Side-chain replacements in a minibinder against a Bradyrhizobium transposase

A tyrosine is the only aromatic residue at this site on a Bradyrhizobium transposase, a mostly helical surface where aliphatic side chains lie among arginines and lysines. The starting design was an 88-residue minibinder that met the site mainly through its first helix. Every structure and effect described here was computed by a prediction model, and real binding could differ.

Target sequence: MLGKRKGTSTFVAVIDSPMRATIGSGNRILRTIRYTRHQLVLMRAQEKNRRSEADDRAMAERIGRLIEVLDSEIAEIEADIGALIKAEAEIADDAKLMRSLPGVGPVACMQLIAQMPELGRVGPKQLAALAGLAPFNVDSGAFRGKRKIAGGRKRVRDALYMAALNAIRRADPFKAFYARLRQAGKPAKLALIAVARKLLTVLNAMMRDRKPYLQTKPT

Starting binder: MKKEKLEVLEEIAKLAKIKIDFDGVSEEEAFELMIKDSAMSLKLNLGLDYTLEEVKEVFEELGIDEGMTIDEVLERMDELVEEEEEEQ

Structure prediction before any mutation:
Amino acid sequence: MLGKRKGTSTFVAVIDSPMRATIGSGNRILRTIRYTRHQLVLMRAQEKNRRSEADDRAMAERIGRLIEVLDSEIAEIEADIGALIKAEAEIADDAKLMRSLPGVGPVACMQLIAQMPELGRVGPKQLAALAGLAPFNVDSGAFRGKRKIAGGRKRVRDALYMAALNAIRRADPFKAFYARLRQAGKPAKLALIAVARKLLTVLNAMMRDRKPYLQTKPT
Amino acid sequence: MKKEKLEVLEEIAKLAKIKIDFDGVSEEEAFELMIKDSAMSLKLNLGLDYTLEEVKEVFEELGIDEGMTIDEVLERMDELVEEEEEEQ
């Protein structure tokens, strides 16, 4: 406990699919840790048997100290298992909420979970800037210094733009919103960016409130 | 084809279009990226382990080949989605 408080999880493997690495590693790690727990429980049972059969008090005390170590290791592993199960359930819950928004498909959903943990936790102005969807960020030529920051959020911008492309084909408020912008003469790319910003705002509220999107189907 | 598989492939094709529109990626490179990203996303989202050649075969079954622009790919995919919805 007196070590550094930043755990090993603060450095997520930054492959092109950090979400996949986290989910895939979590499942393999969970199976490995459960197997290890099982082995330690068997070892503890063996040592308890040896202690009950010991004729020598000094030997029984030595075996008792080993059992205490095994108890401690088992308790730590059980805590690690609980944390991993909770994290996987939270990811699954987040995905279910995000997928309820029309336009958010499986690819966009996984990118948002992996690349935008701020969803539901910060205000919409900060979110739009982080996603590269603020109006002046559309013209990246004026913001060369922000290129590296925008590069770190490029996958979020792409996920939201992809969701906008989907939503304008299906969802009533987003399809109609896009149509109004196009009728007013806005170029298609700028209109899609506006839809993406609207989706981001809705998504942020959904994640903050832990409430799925309320779909209305036209008749 | 299963609706879930088509949904993944459609999203990856839209991502390839975004790479052309935002990142200056060429049509040839975007198509290659679409194949690679499809293989990874099918594995990640659906647990399907396809080789790159198998992904190319899936696209060919949909009427999509290397001679098409990404816009043509997206038009084809819109047709496929509409056909599947009408059969419902």

That tyrosine is the target's Tyr161. Each variant carried one replacement in the binder and was compared with its parent, the best design up to that point.

E11K made a far poorer predicted binder. The binder's Glu11 had rested against the target's Gly105 and Val107 and hydrogen bonded to the backbone of Gly105, Val107 and Ala108. With lysine, no reliable pose emerged. Backbone NH groups exposed at the start of a helix welcome a carboxylate, so a positive donor was probably a poor match.

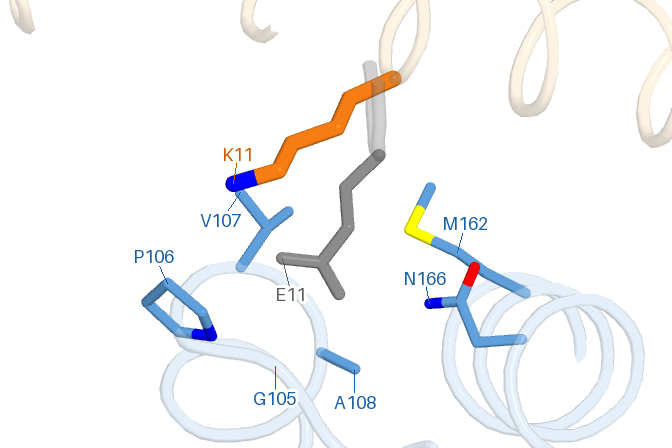
E11K near target Gly105 to Ala108, with the old side chain gray, the new one orange and target residues blue. In every panel, a dashed line is a polar contact in that particular model; the description keeps to bonds found in a majority of the models.

With K14N, predicted affinity was much higher, and this variant became the parent. The binder's Lys14 had touched the target's Leu165 and hydrogen bonded to Asn166, but held its positive charge close to Arg169. Asparagine instead hydrogen bonded to Arg169 and lay against Met162 and Leu165. Trading repulsion for a hydrogen bond likely helped. Elsewhere, the binder's Phe22 gained contact with target Leu192.

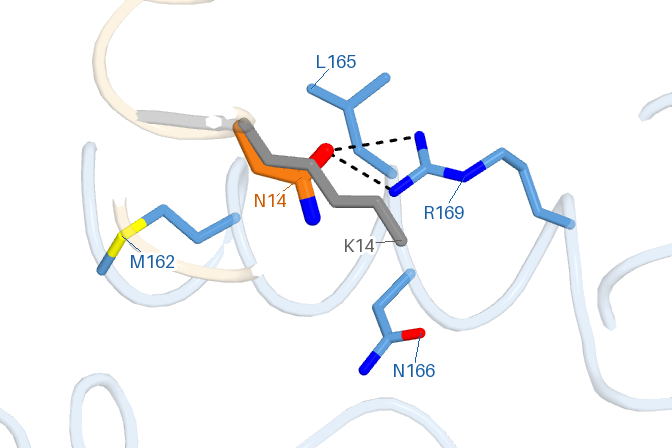
K14N near target Met162, Leu165, Asn166 and Arg169, with the old binder laid onto the new pose.

F22E was disfavored by the calculation. The binder's Phe22 had nestled among the target's Tyr161, Lys189, Leu192 and Ile193. Glutamate still touched Tyr161 and formed a salt bridge with Lys189, but lost Leu192 and Ile193, and the pose moved. The ion pair apparently could not pay for the lost hydrophobic packing.

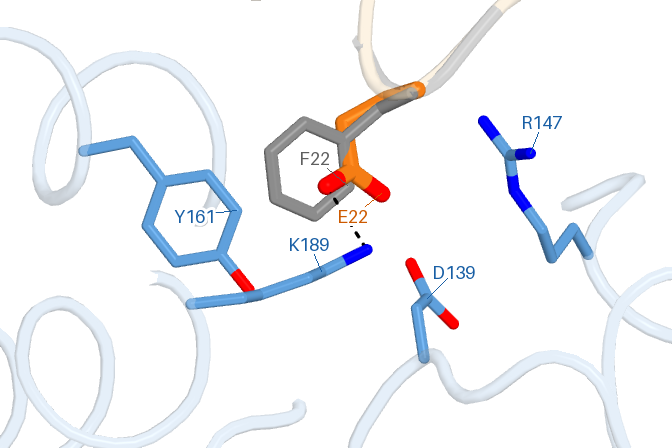
F22E near target Tyr161 and Lys189, with the old binder laid onto the new pose.

L44M left predicted affinity about the same, so leucine stayed. In the parent, Leu44 on the binder's second helix had no consistent contact with the target, and methionine found none either.

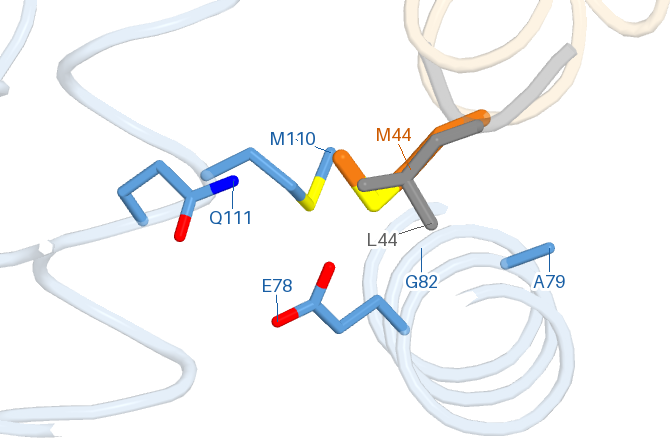
L44M, shown with target Glu78, Ala79, Met110 and Gln111.

The F22L variant was a much poorer predicted binder. Leucine touched the target's Arg157, Tyr161 and Lys189 but did not reach Leu192 or Ile193 as the ring had. The backbone hydrogen bond from binder Asp21 to target Lys189 also disappeared. Hydrophobicity alone seemed insufficient here, and the size and flat shape of phenylalanine probably mattered.

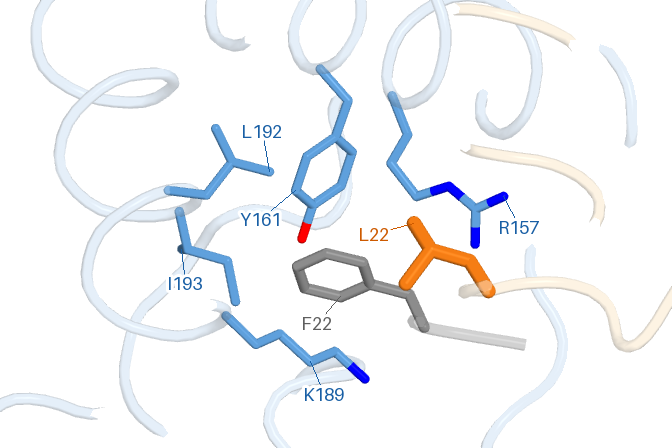
F22L among target Arg157, Tyr161, Lys189, Leu192 and Ile193.

The calculation favored E11D, which was carried forward alongside K14N. The shorter acid gave up glutamate's hydrogen bond to target Gly105 and its contact with Pro106, but kept the bonds to the Val107 and Ala108 backbone. It also touched Met162 and hydrogen bonded to Asn166, as the binder's Asn14 now did too. Aspartate plausibly fitted better because it tied the start of one target helix to the side of another while preserving the negative charge.

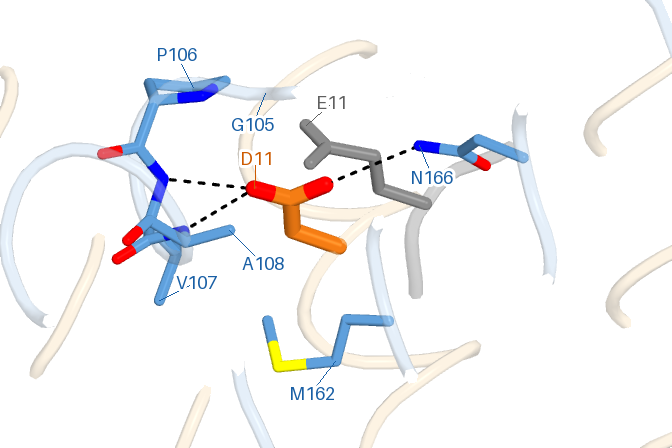
E11D with target Gly105 to Ala108, Met162 and Asn166.

V81A made no clear difference to predicted affinity and was not kept. Val81, on the binder's fourth helix, had leaned on the target's Arg170, which alanine only grazed. This peripheral contact seemed to contribute little.

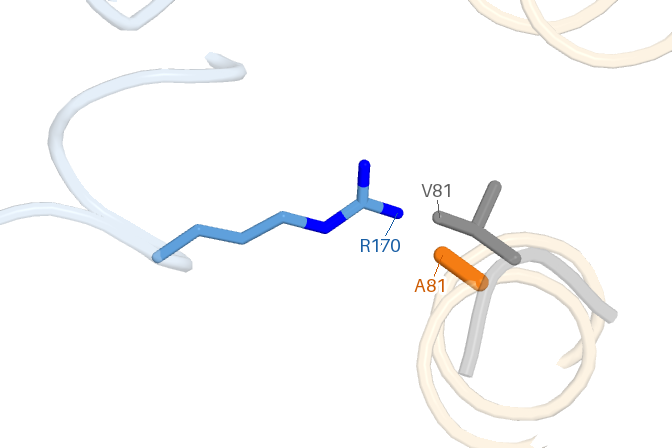
V81A beside target Arg170.

I12N was neither favored nor disfavored by the calculation, and the parent stood. The binder's Ile12 had lain against the target's Val107. Asparagine scarcely reached it, but the binder's Val8 picked up that contact and may have compensated.

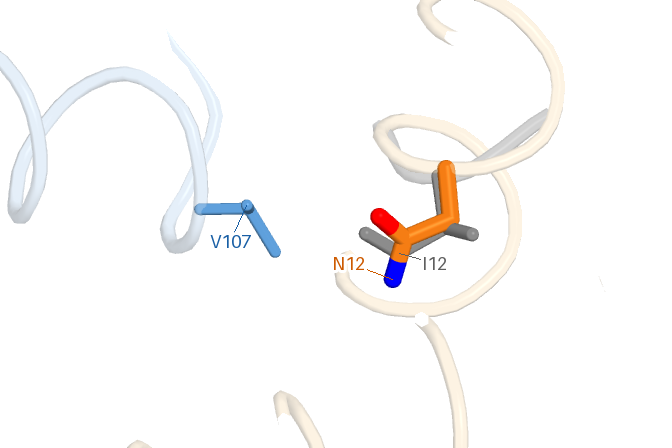
I12N beside target Val107.

With L44I, predicted affinity was essentially unchanged. The branched isoleucine, like the leucine before it, had no lasting contact with the target, and it was not adopted.

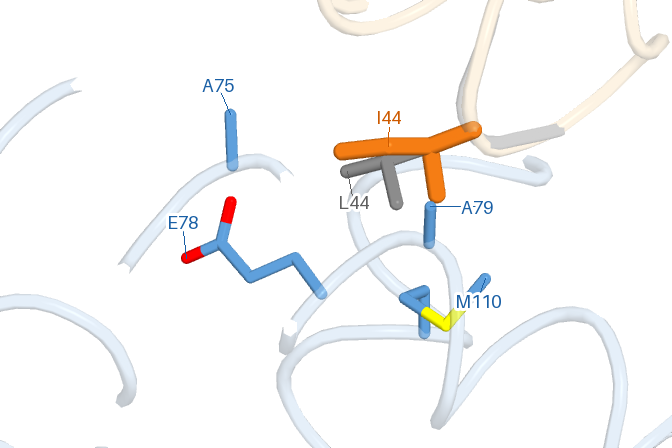
L44I with target Ala75, Glu78, Ala79 and Met110, the old binder laid onto the new pose.

L44E gave a predicted binder on a par with the parent, so leucine remained. Glutamate formed a salt bridge with the target's Arg20 where leucine had no regular partner. Exposed ion pairs compete with water, which may be why this one brought no evident benefit.

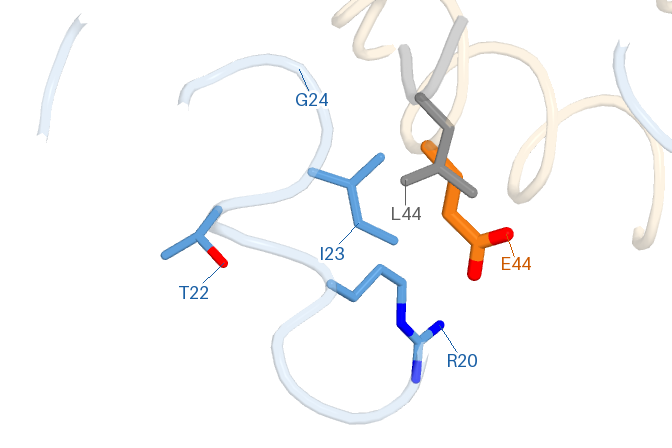
L44E near target Arg20, Thr22 and Ile23.

For N14I, predicted affinity was lower. The binder's Asn14 had hydrogen bonded to the target's Asn166 and Arg169 while resting on Met162 and Leu165. Isoleucine kept that packing and touched Asn166, but its side chain could form no hydrogen bonds. Together with the earlier lysine, this suggested that the position needed polarity without positive charge.

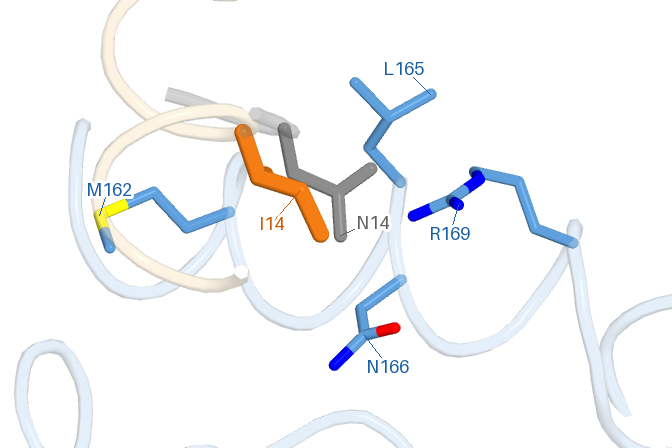
N14I among target Met162, Leu165, Asn166 and Arg169.

E7Q was about as good a predicted binder as the parent and was set aside. The salt bridge from binder Glu7 to target Arg99 became a neutral hydrogen bond, while contact with Pro106 persisted. The charge itself appeared dispensable.

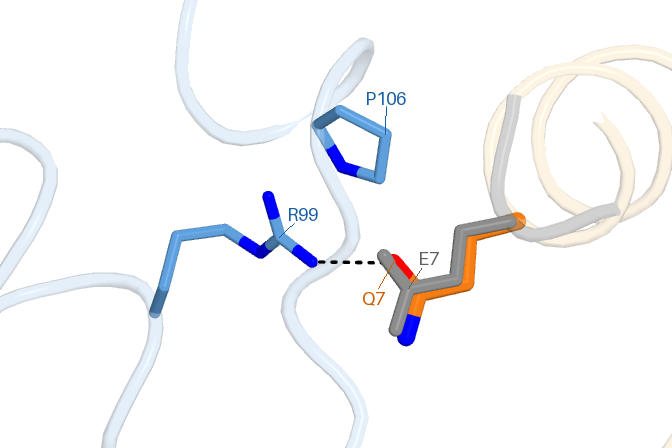
E7Q beside target Arg99 and Pro106.

E7K left predicted affinity roughly level, and glutamate stayed. Lysine still lay on the target's Pro106 but lost the link to Arg99. The binder's Glu4, a helical turn away, formed a salt bridge with Arg99 instead, possibly cushioning the charge reversal.

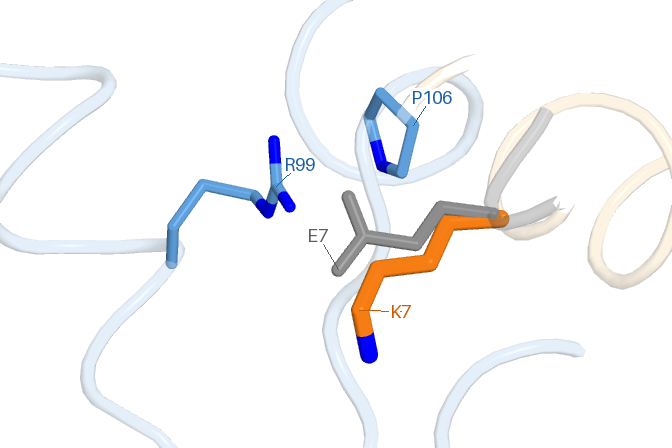
E7K beside target Arg99 and Pro106.

The calculation showed no real preference for or against D21W, which was not retained. The binder's Asp21 had hydrogen bonded through its backbone to the target's Lys189. Tryptophan kept that bond and added packing against Ala188, Lys189 and Leu192, with a shift in pose. The contacts did not explain why the added surface gained nothing.

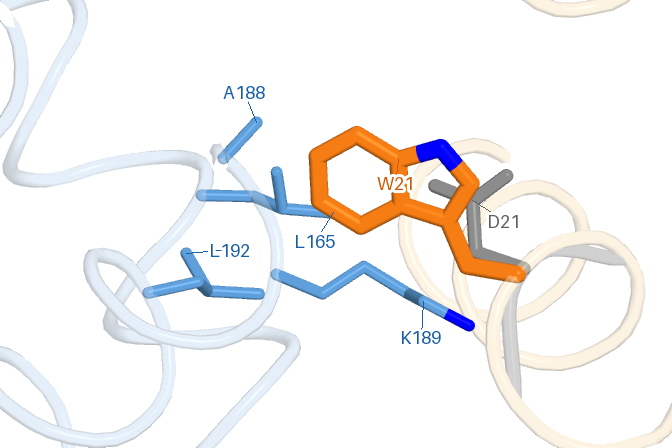
D21W near target Leu165, Ala188, Lys189 and Leu192.

F22A was a poorer predicted binder than the parent. Alanine held none of the ring's contacts with the target's Tyr161, Lys189, Leu192 and Ile193, again suggesting that this patch needed filling. Why leucine had cost more than this smaller residue was not apparent from the contacts.

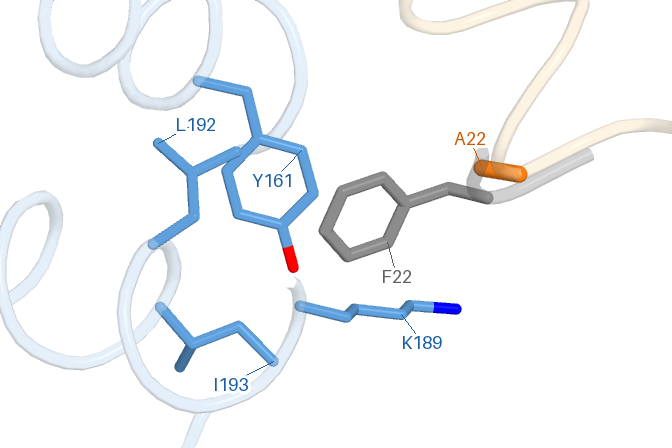
F22A with target Tyr161, Lys189, Leu192 and Ile193.

The best design overall carried K14N and E11D. It had a confidently modelled interface and was a far better predicted binder than the starting design.

Final binder: MKKEKLEVLEDIANLAKIKIDFDGVSEEEAFELMIKDSAMSLKLNLGLDYTLEEVKEVFEELGIDEGMTIDEVLERMDELVEEEEEEQ

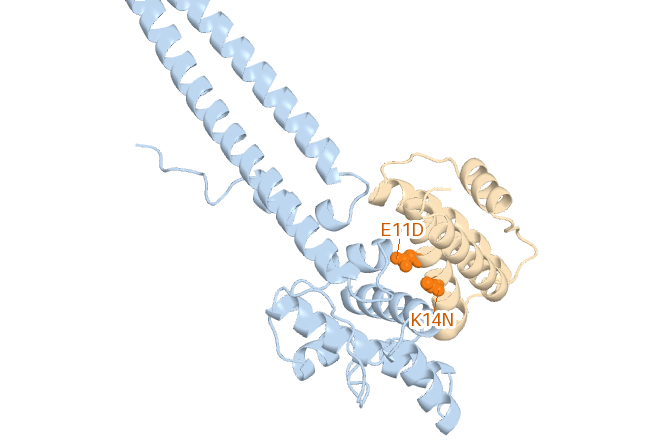
The final complex, with the target pale blue, the binder pale orange and the side chains that differ from the start as orange spheres.

The predictions favored a binder anchored by positions 11, 14 and 22 of its first helix. At 11 they preferred an acid, aspartate over glutamate, accepting hydrogen bonds from the target's Val107 and Ala108 backbone and from Asn166. At 14 they preferred a small, neutral, polar side chain, asparagine, bonding to target Asn166 and Arg169. At 22 they preferred phenylalanine, whose ring spanned target Tyr161, Lys189, Leu192 and Ile193. Binder Leu15 and Ile18 supplied hydrophobic packing in between, and Glu10 and Asp78 paired with target Arg169, though none of these was varied.

The calculation disfavored lysine at binder position 11 or 14, isoleucine at 14, and each smaller or charged substitute tried at 22. Positions 7, 12, 21, 44 and 81 tolerated the replacements tested, and neither an extra salt bridge nor added bulk at these edges clearly raised predicted affinity.